# Nanobody substitutions against the strands of a UPF0235 protein

A site built largely from strands poses a mixed chemical problem: greasy side chains need covering, while the charges and backbone groups beside them need polar partners or continued access to water. The target here, the alphaproteobacterial UPF0235 protein BHW56_01470, presents such a surface to a nanobody. Every structure is a prediction, and every verdict on binding is computed from those structures, not measured.

Target sequence: MFYDTVAEGYVLRIRVTPNASKCGVSGTFSDSIGAVFLKISLISVPEKGKANQELIKYLAKTLHENKGSFSLLSGETDRCKKIFLQTAHSPETEEKLRQMEKMS

Starting nanobody: QVQLVESGGGLVQAGGSLRLSCAASGSGVSIGVAGWYRQAPGKQREVVATSRGLGRTNYADSVKGRFTISRDNDKNTVDLQMNNLKPEDTADYYCRALIDSASIPAKFYWGQGTQVTVSS

A model of the two together, with the target as the first chain:
Amino acid sequence: MFYDTVAEGYVLRIRVTPNASKCGVSGTFSDSIGAVFLKISLISVPEKGKANQELIKYLAKTLHENKGSFSLLSGETDRCKKIFLQTAHSPETEEKLRQMEKMS
Amino acid sequence: QVQLVESGGGLVQAGGSLRLSCAASGSGVSIGVAGWYRQAPGKQREVVATSRGLGRTNYADSVKGRFTISRDNDKNTVDLQMNNLKPEDTADYYCRALIDSASIPAKFYWGQGTQVTVSS
């Protein structure tokens, strides 16, 4: 799973691909220790801040969550990022998260 | 193990300033969403300031323009600069942060608190 349930929300592991032709989920990636990342292509150039802003906008729209509910936990300048979604736990949100792994 | 440790509290005259610091300890840790909270005697704990990353900060109305939250990701610290202090700012101040590490899932931690007393 690319996400973990934590107190007050979810931690998402995301690997971004900037300079893509369109924004969206493009599969999954497993690192050398077996951690699973959701791959997301972004149109923005890999300049600091632009890709992160596009990522948050995409996640907020896809998960039907307020952009303010998302925060960067790690990977500000790295392709592999952890994003915190602060929201009440719900089966609906978890189903949306699981469905994202199937998108590509 | 992961800990949050506050420092910088004390006694100060009204109109004065204090800088509180909250440091995250532990190997390979980083700070996500973080904030400062306070609890005056006989009152409920309330949010003072938060930093959510990406340059986002929020402040309680009672401290806007006087307090500034800042972070240093290299030192794993979150600071609260408190200026023009008032007796109403007297409270125990607590740091709370989402802390990520390679060895355990990210979770929220509280510090032990630091006391601020503002005299008239």

Residues are numbered sequentially along each chain, not by an antibody scheme. At the start, the nanobody's V33, L98 and F108 cover the target's F84, with L98 also reaching L73. Binder R96 and D100 form salt bridges with target E8 and K82, while binder R52 and R56 hydrogen-bond to the target backbone at K67, G68 and F70. Each variant is made from the baseline, the best design so far, and compared with it.

## L54N

Binder L54, in CDR2, only grazes target I56. Replacing it with asparagine brings a large predicted gain, and this variant becomes the baseline. N54 packs against target S71 and hydrogen-bonds to the backbone of G68 and F70. The amide probably satisfies main-chain groups to which leucine has nothing to offer.

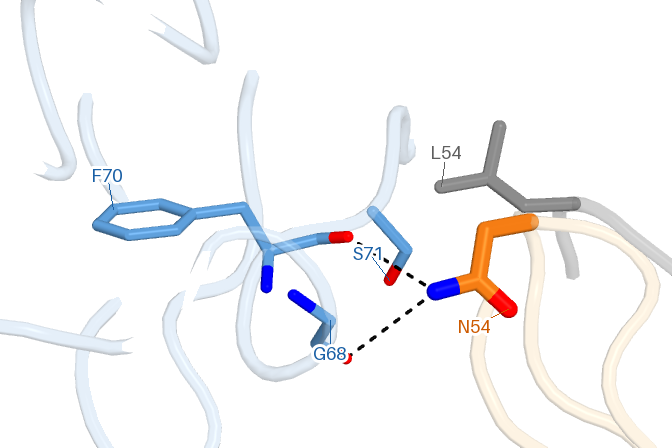
L54N beside target G68, F70 and S71, with the old side chain gray, the new one orange and target residues blue. Each close-up shows one of several predicted models, with close polar atoms joined by dashes; the text counts only contacts that most of the models share.

## V33L + N54I

V33, in CDR1, rests on target F84, and N54 holds those backbone bonds. This variant scores below the baseline. The pose shifts: I54 lies against target I56, S71 and L72, L33 only brushes S71 and Q86, and binder R52 changes hydrogen-bond partners. Losing either the amide or the F84 contact could be responsible.

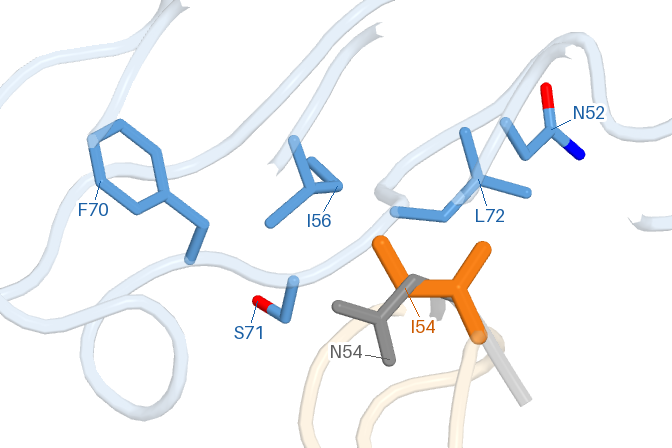
N54I with target I56, S71 and L72, the old binder laid onto the new pose.

## R52D + N54Y

Binder R52 hydrogen-bonds to target Q86 and the G68 backbone, while N54 bonds to the G68 and F70 backbone. The modelled interaction gets stronger, and both substitutions carry forward. D52 sits against target S71, and Y54 spreads over I56, F70, S71 and L72. Broader packing may repay the lost hydrogen bonds, but the charge reversal at 52 could matter as much.

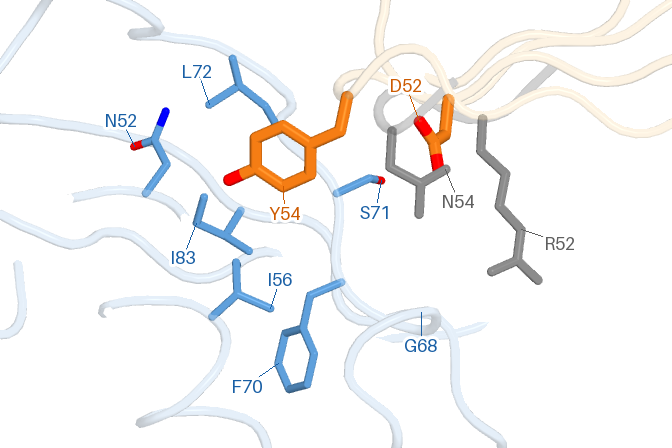
R52D + N54Y near target I56, G68, F70, S71 and L72.

## Y54Q + R56Y

Y54 covers the target patch from I56 to L72, and binder R56 leans on target G68. Changing both gives a much poorer predicted binder. No reliable pose emerges, so there are no new contacts to interpret and no way to divide the blame.

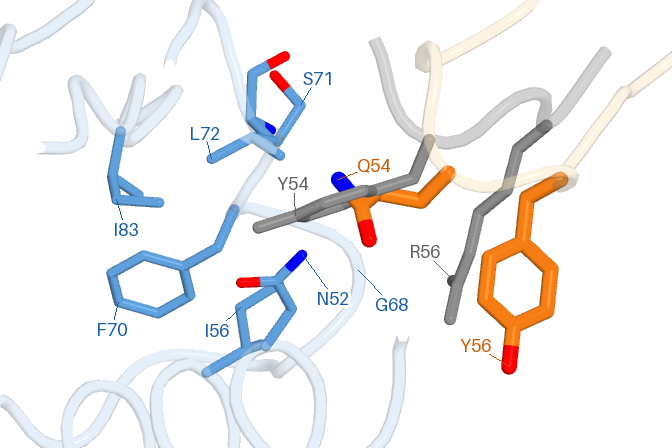
Y54Q + R56Y with target I56, G68, F70, S71 and L72.

## G32R + R56M

G32, in CDR1, lies just within reach of target L72 and L73, while R56 touches G68. The result is a large predicted loss, with no trustworthy placement of the nanobody. Arginine may not fit where glycine approaches the strand, although the methionine could also contribute.

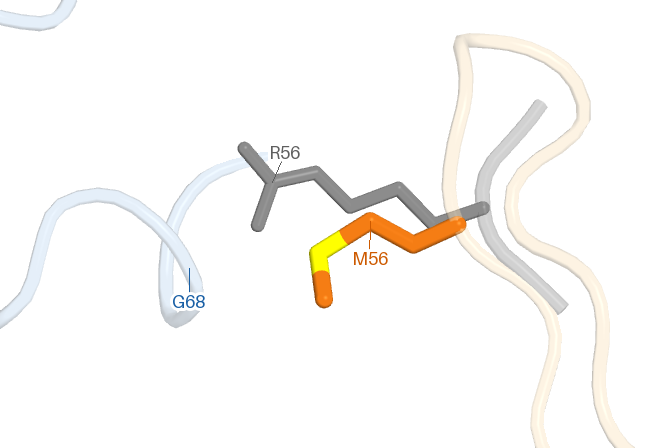
R56M beside target G68, the variant laid onto the baseline pose.

## A106F

A106, in CDR3, makes glancing contact with target V6, V11 and L73. Phenylalanine here scores far below the baseline and leaves the pose uncertain. The neighbours are hydrophobic, but the space between them is presumably too small for a ring.

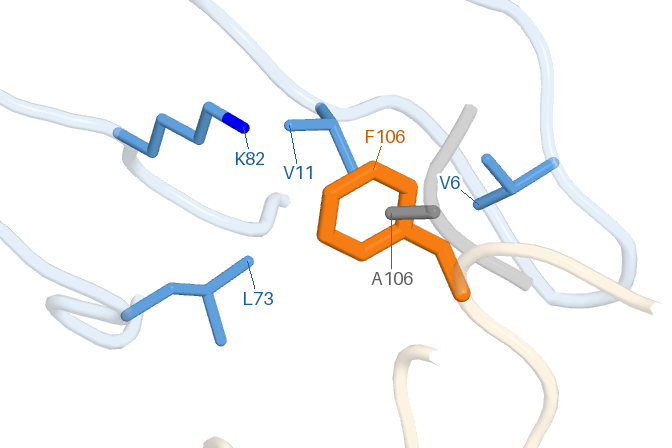
A106F among target V6, V11, L73 and K82.

## G53P + D100E

G53 skims target S71 and L72. D100 packs against L73 and K82, hydrogen-bonds to S74 and forms the K82 salt bridge. The modelled interaction becomes much weaker, and no dependable complex is found. Proline may distort CDR2, or glutamate's extra methylene may carry the charge past its partners.

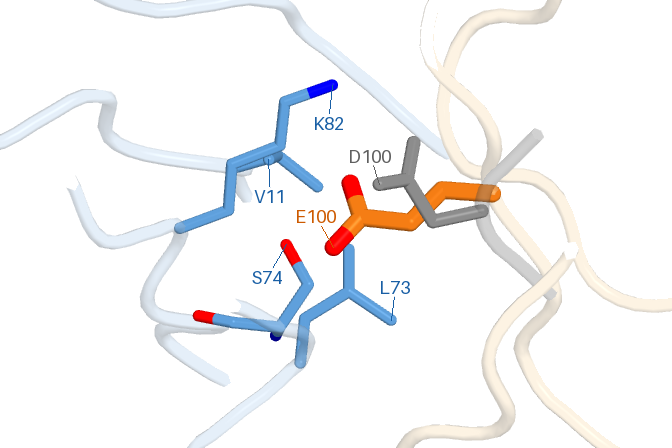
D100E near target L73, S74 and K82, the variant laid onto the baseline pose.

## G53N + Y54G

Here the lightly touching G53 gains a side chain, and Y54, spread across target I56, F70, S71 and L72, loses one. The variant scores about level with the baseline, which stays. N53 packs against L72 and bonds to its backbone, G54 makes no lasting contact, and binder F108 loses touch with E8. The new backbone bond plausibly compensates for the missing ring.

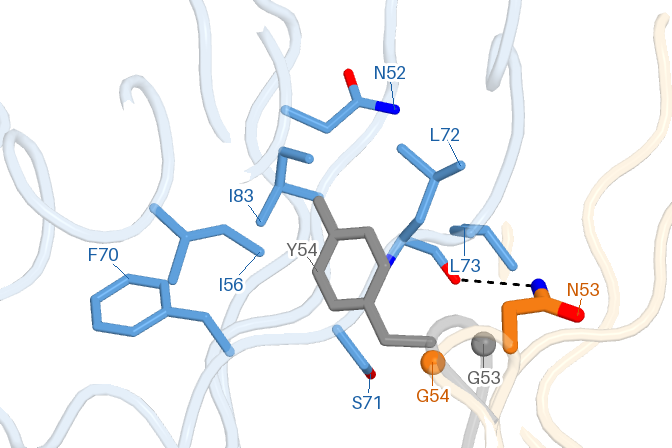
G53N + Y54G along target F70, S71, L72 and L73.

## V33L

This time V33, which sits on target F84, changes alone. The predicted loss is large. L33 merely grazes S71, F84 and Q86, and a new bond from binder S30 to the L73 backbone does not make up for it. Valine's compact, branched shape seems to suit F84 better, which may also explain the earlier V33L + N54I result.

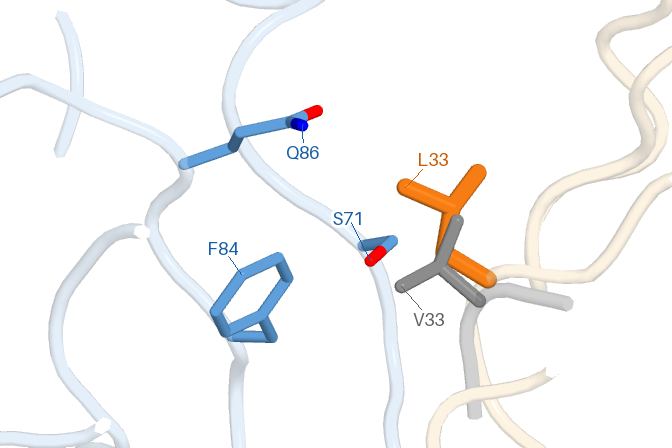
V33L with target S71, F84 and Q86.

## Y54F

This substitution removes just the hydroxyl from the ring lying on target I56, F70, S71 and L72. The variant is a far poorer predicted binder. F54 keeps those contacts and adds target N52 and I83, and binder D52 gains a main-chain bond with L72. Across the interface, however, D100 loses its S74 bond and K82 packing, and F108 leaves A7. Those CDR3 losses may outweigh the gains, though the contacts do not show why the hydroxyl matters.

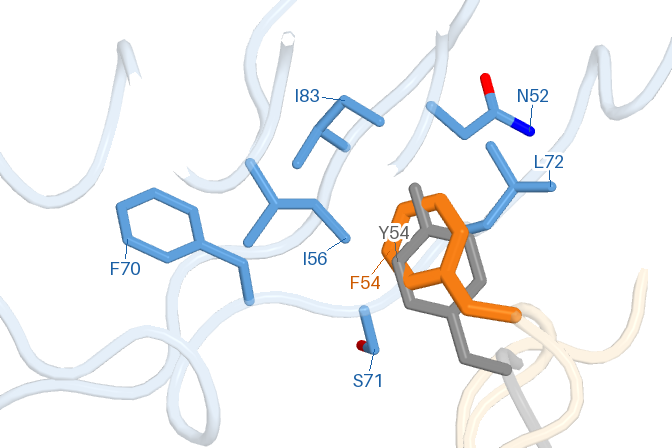
Y54F against target N52, I56, F70, S71, L72 and I83.

## Y54N + F108W

Y54 again gives up its broad packing, while F108, in CDR3, lies against target A7, E8 and F84. The pair scores above the baseline and replaces it. N54 packs on S71 and now bonds to the L72 backbone. W108 keeps the phenylalanine's contacts and adds a hydrogen bond to the A7 backbone, presumably through its indole NH. Both additions could help, and neither is tested alone on this baseline.

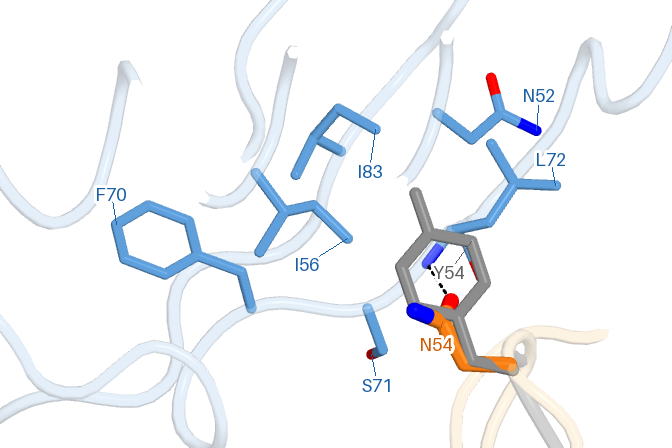
Y54N beside target I56, F70, S71 and L72.

## G53M

G53 has only marginal contact with target S71 and L72. With methionine in its place, the modelled interaction weakens sharply. M53 packs against L72 and L73, but neighbouring N54 loses both its S71 contact and its backbone bond. The long side chain apparently displaces N54 without supplying a backbone bond of its own, as N53 does.

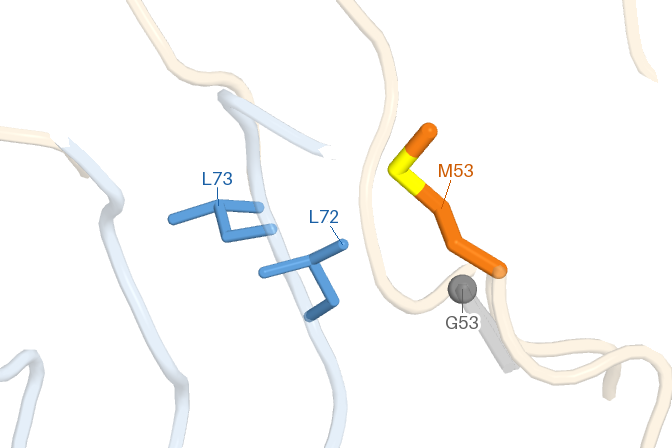
G53M next to target L72 and L73.

## R56N

Binder R56 now touches target G68 and bonds to the F70 backbone. Asparagine leaves predicted binding essentially unchanged, and the baseline keeps its arginine. N56 has no persistent contact, but N54 picks up a bond to the F70 backbone, which may cover the loss.

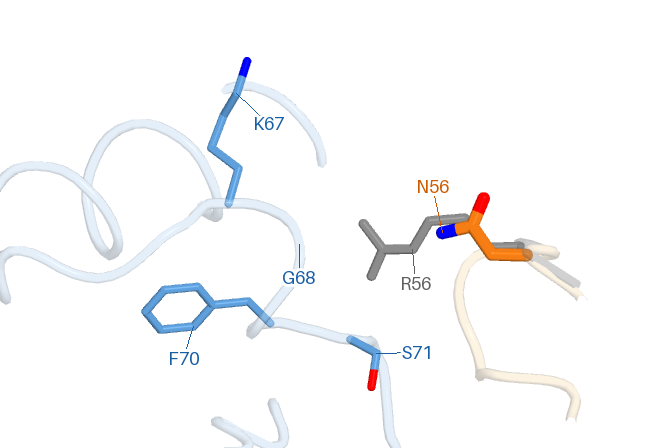
R56N near target K67, G68, F70 and S71.

## G32L + L98E

G32 sits at the fringe of target L72 and L73, and L98 covers L73 and F84. This variant falls far below the baseline in score, without a credible pose. A carboxylate on that hydrophobic patch should be costly to desolvate, and leucine may also crowd position 32.

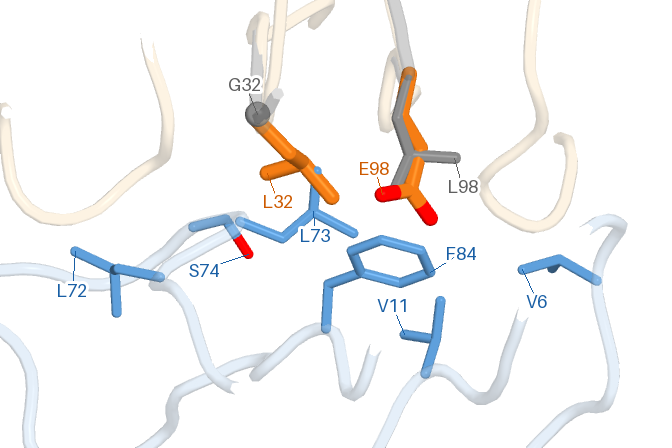
G32L + L98E with target L72, L73 and F84, the variant laid onto the baseline pose.

## N54E + R96Y

N54 contacts target S71 and the L72 backbone, while R96 pairs with E8. A large predicted loss follows. E54 retains both contacts and adds target I56, whereas Y96 finds no stable partner. The missing salt bridge is the likelier cause, though the added negative charge at 54 cannot be excluded.

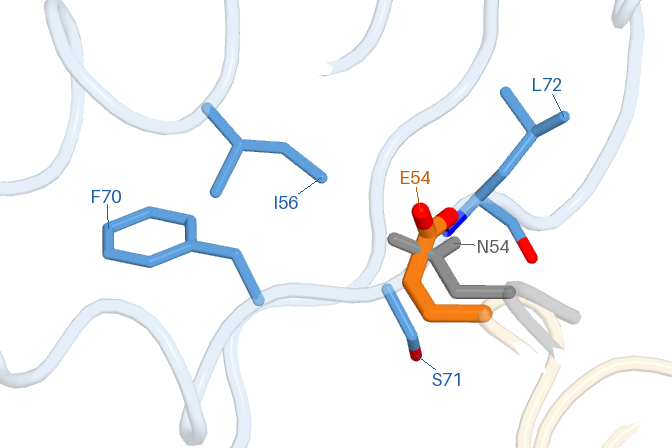
N54E beside target I56, F70, S71 and L72.

## G32D + R96D

Aspartate replaces both G32, close to target L72 and L73, and R96, the partner of E8. The modelled interaction is far weaker, and the pose is unresolved. D96 would face a like charge and D32 would approach two leucines, so either could be at fault.

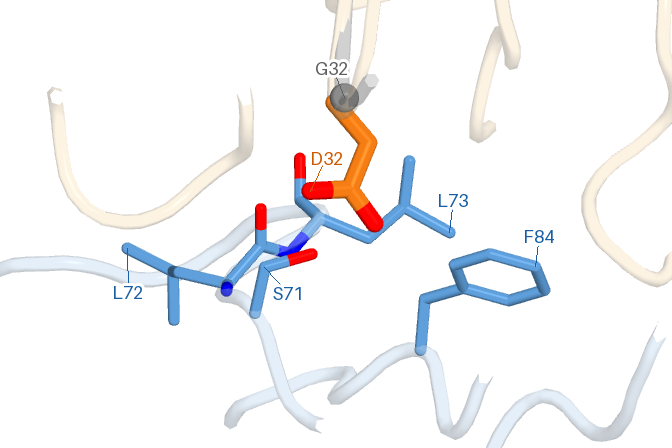
G32D near target S71, L72, L73 and F84, the variant laid onto the baseline pose.

## N54Y + R96T

These substitutions replace the amide bonded to the target's L72 backbone and the arginine paired with E8. The variant is a much poorer predicted binder. Y54 reaches only target I56, T96 makes no sustained contact, and W108 no longer packs on E8. Since tyrosine serves well at 54 in an earlier baseline, suspicion falls mainly on the loss of R96.

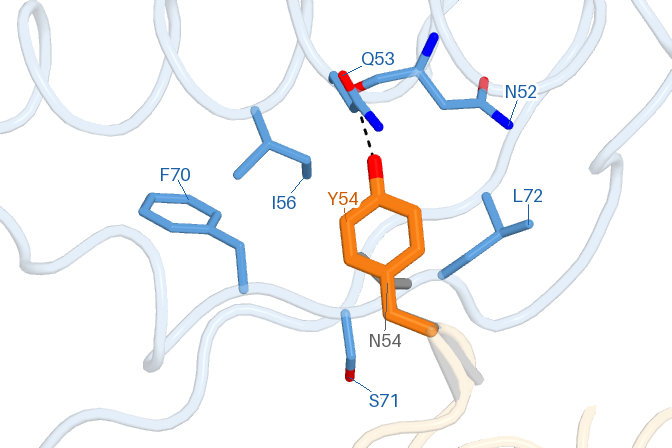
N54Y with target N52, Q53, I56, F70, S71 and L72.

## The resulting design

The best design overall is the Y54N + F108W variant, which differs from the start by R52D + L54N + F108W. It scores far above the starting nanobody, and its interface is predicted with confidence.

Final sequence: QVQLVESGGGLVQAGGSLRLSCAASGSGVSIGVAGWYRQAPGKQREVVATSDGNGRTNYADSVKGRFTISRDNDKNTVDLQMNNLKPEDTADYYCRALIDSASIPAKWYWGQGTQVTVSS

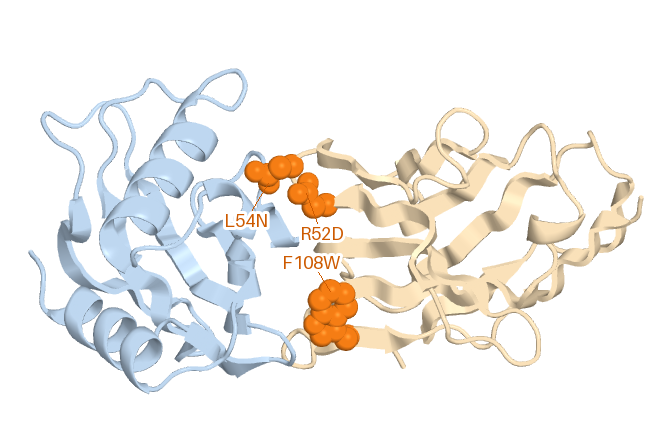
The final complex, with the target pale blue, the binder pale orange and side chains that differ from the start as orange spheres.

## What the predictions favor at this site

The models favor a closely fitted hydrophobic centre on target L73 and F84: valine at binder position 33, leucine at 98 and an aromatic at 108, where tryptophan also bonds to the A7 backbone. Complementary charges flank it, with binder R96 meeting target E8 and binder D100 meeting K82 and S74. Every replacement of R96, L98 or D100 accompanies a large predicted loss, although always alongside a second substitution.

Along the target's F70 to L72 strand, the predictions favor a side chain that can hydrogen-bond to the backbone. N54 is the best-supported choice, with binder D52 packing on S71 beside it. Tyrosine at 54 can also serve, but the purely hydrophobic residues tried there fare poorly. Position 56 tolerates asparagine as well as arginine.

The substitutions to avoid are leucine at 33, phenylalanine at 54 or 106, and methionine at 53. Glycine is also the safest choice at 32, though it is never changed alone. In these models, extra packing is a poor trade when it disturbs the polar contacts already in place.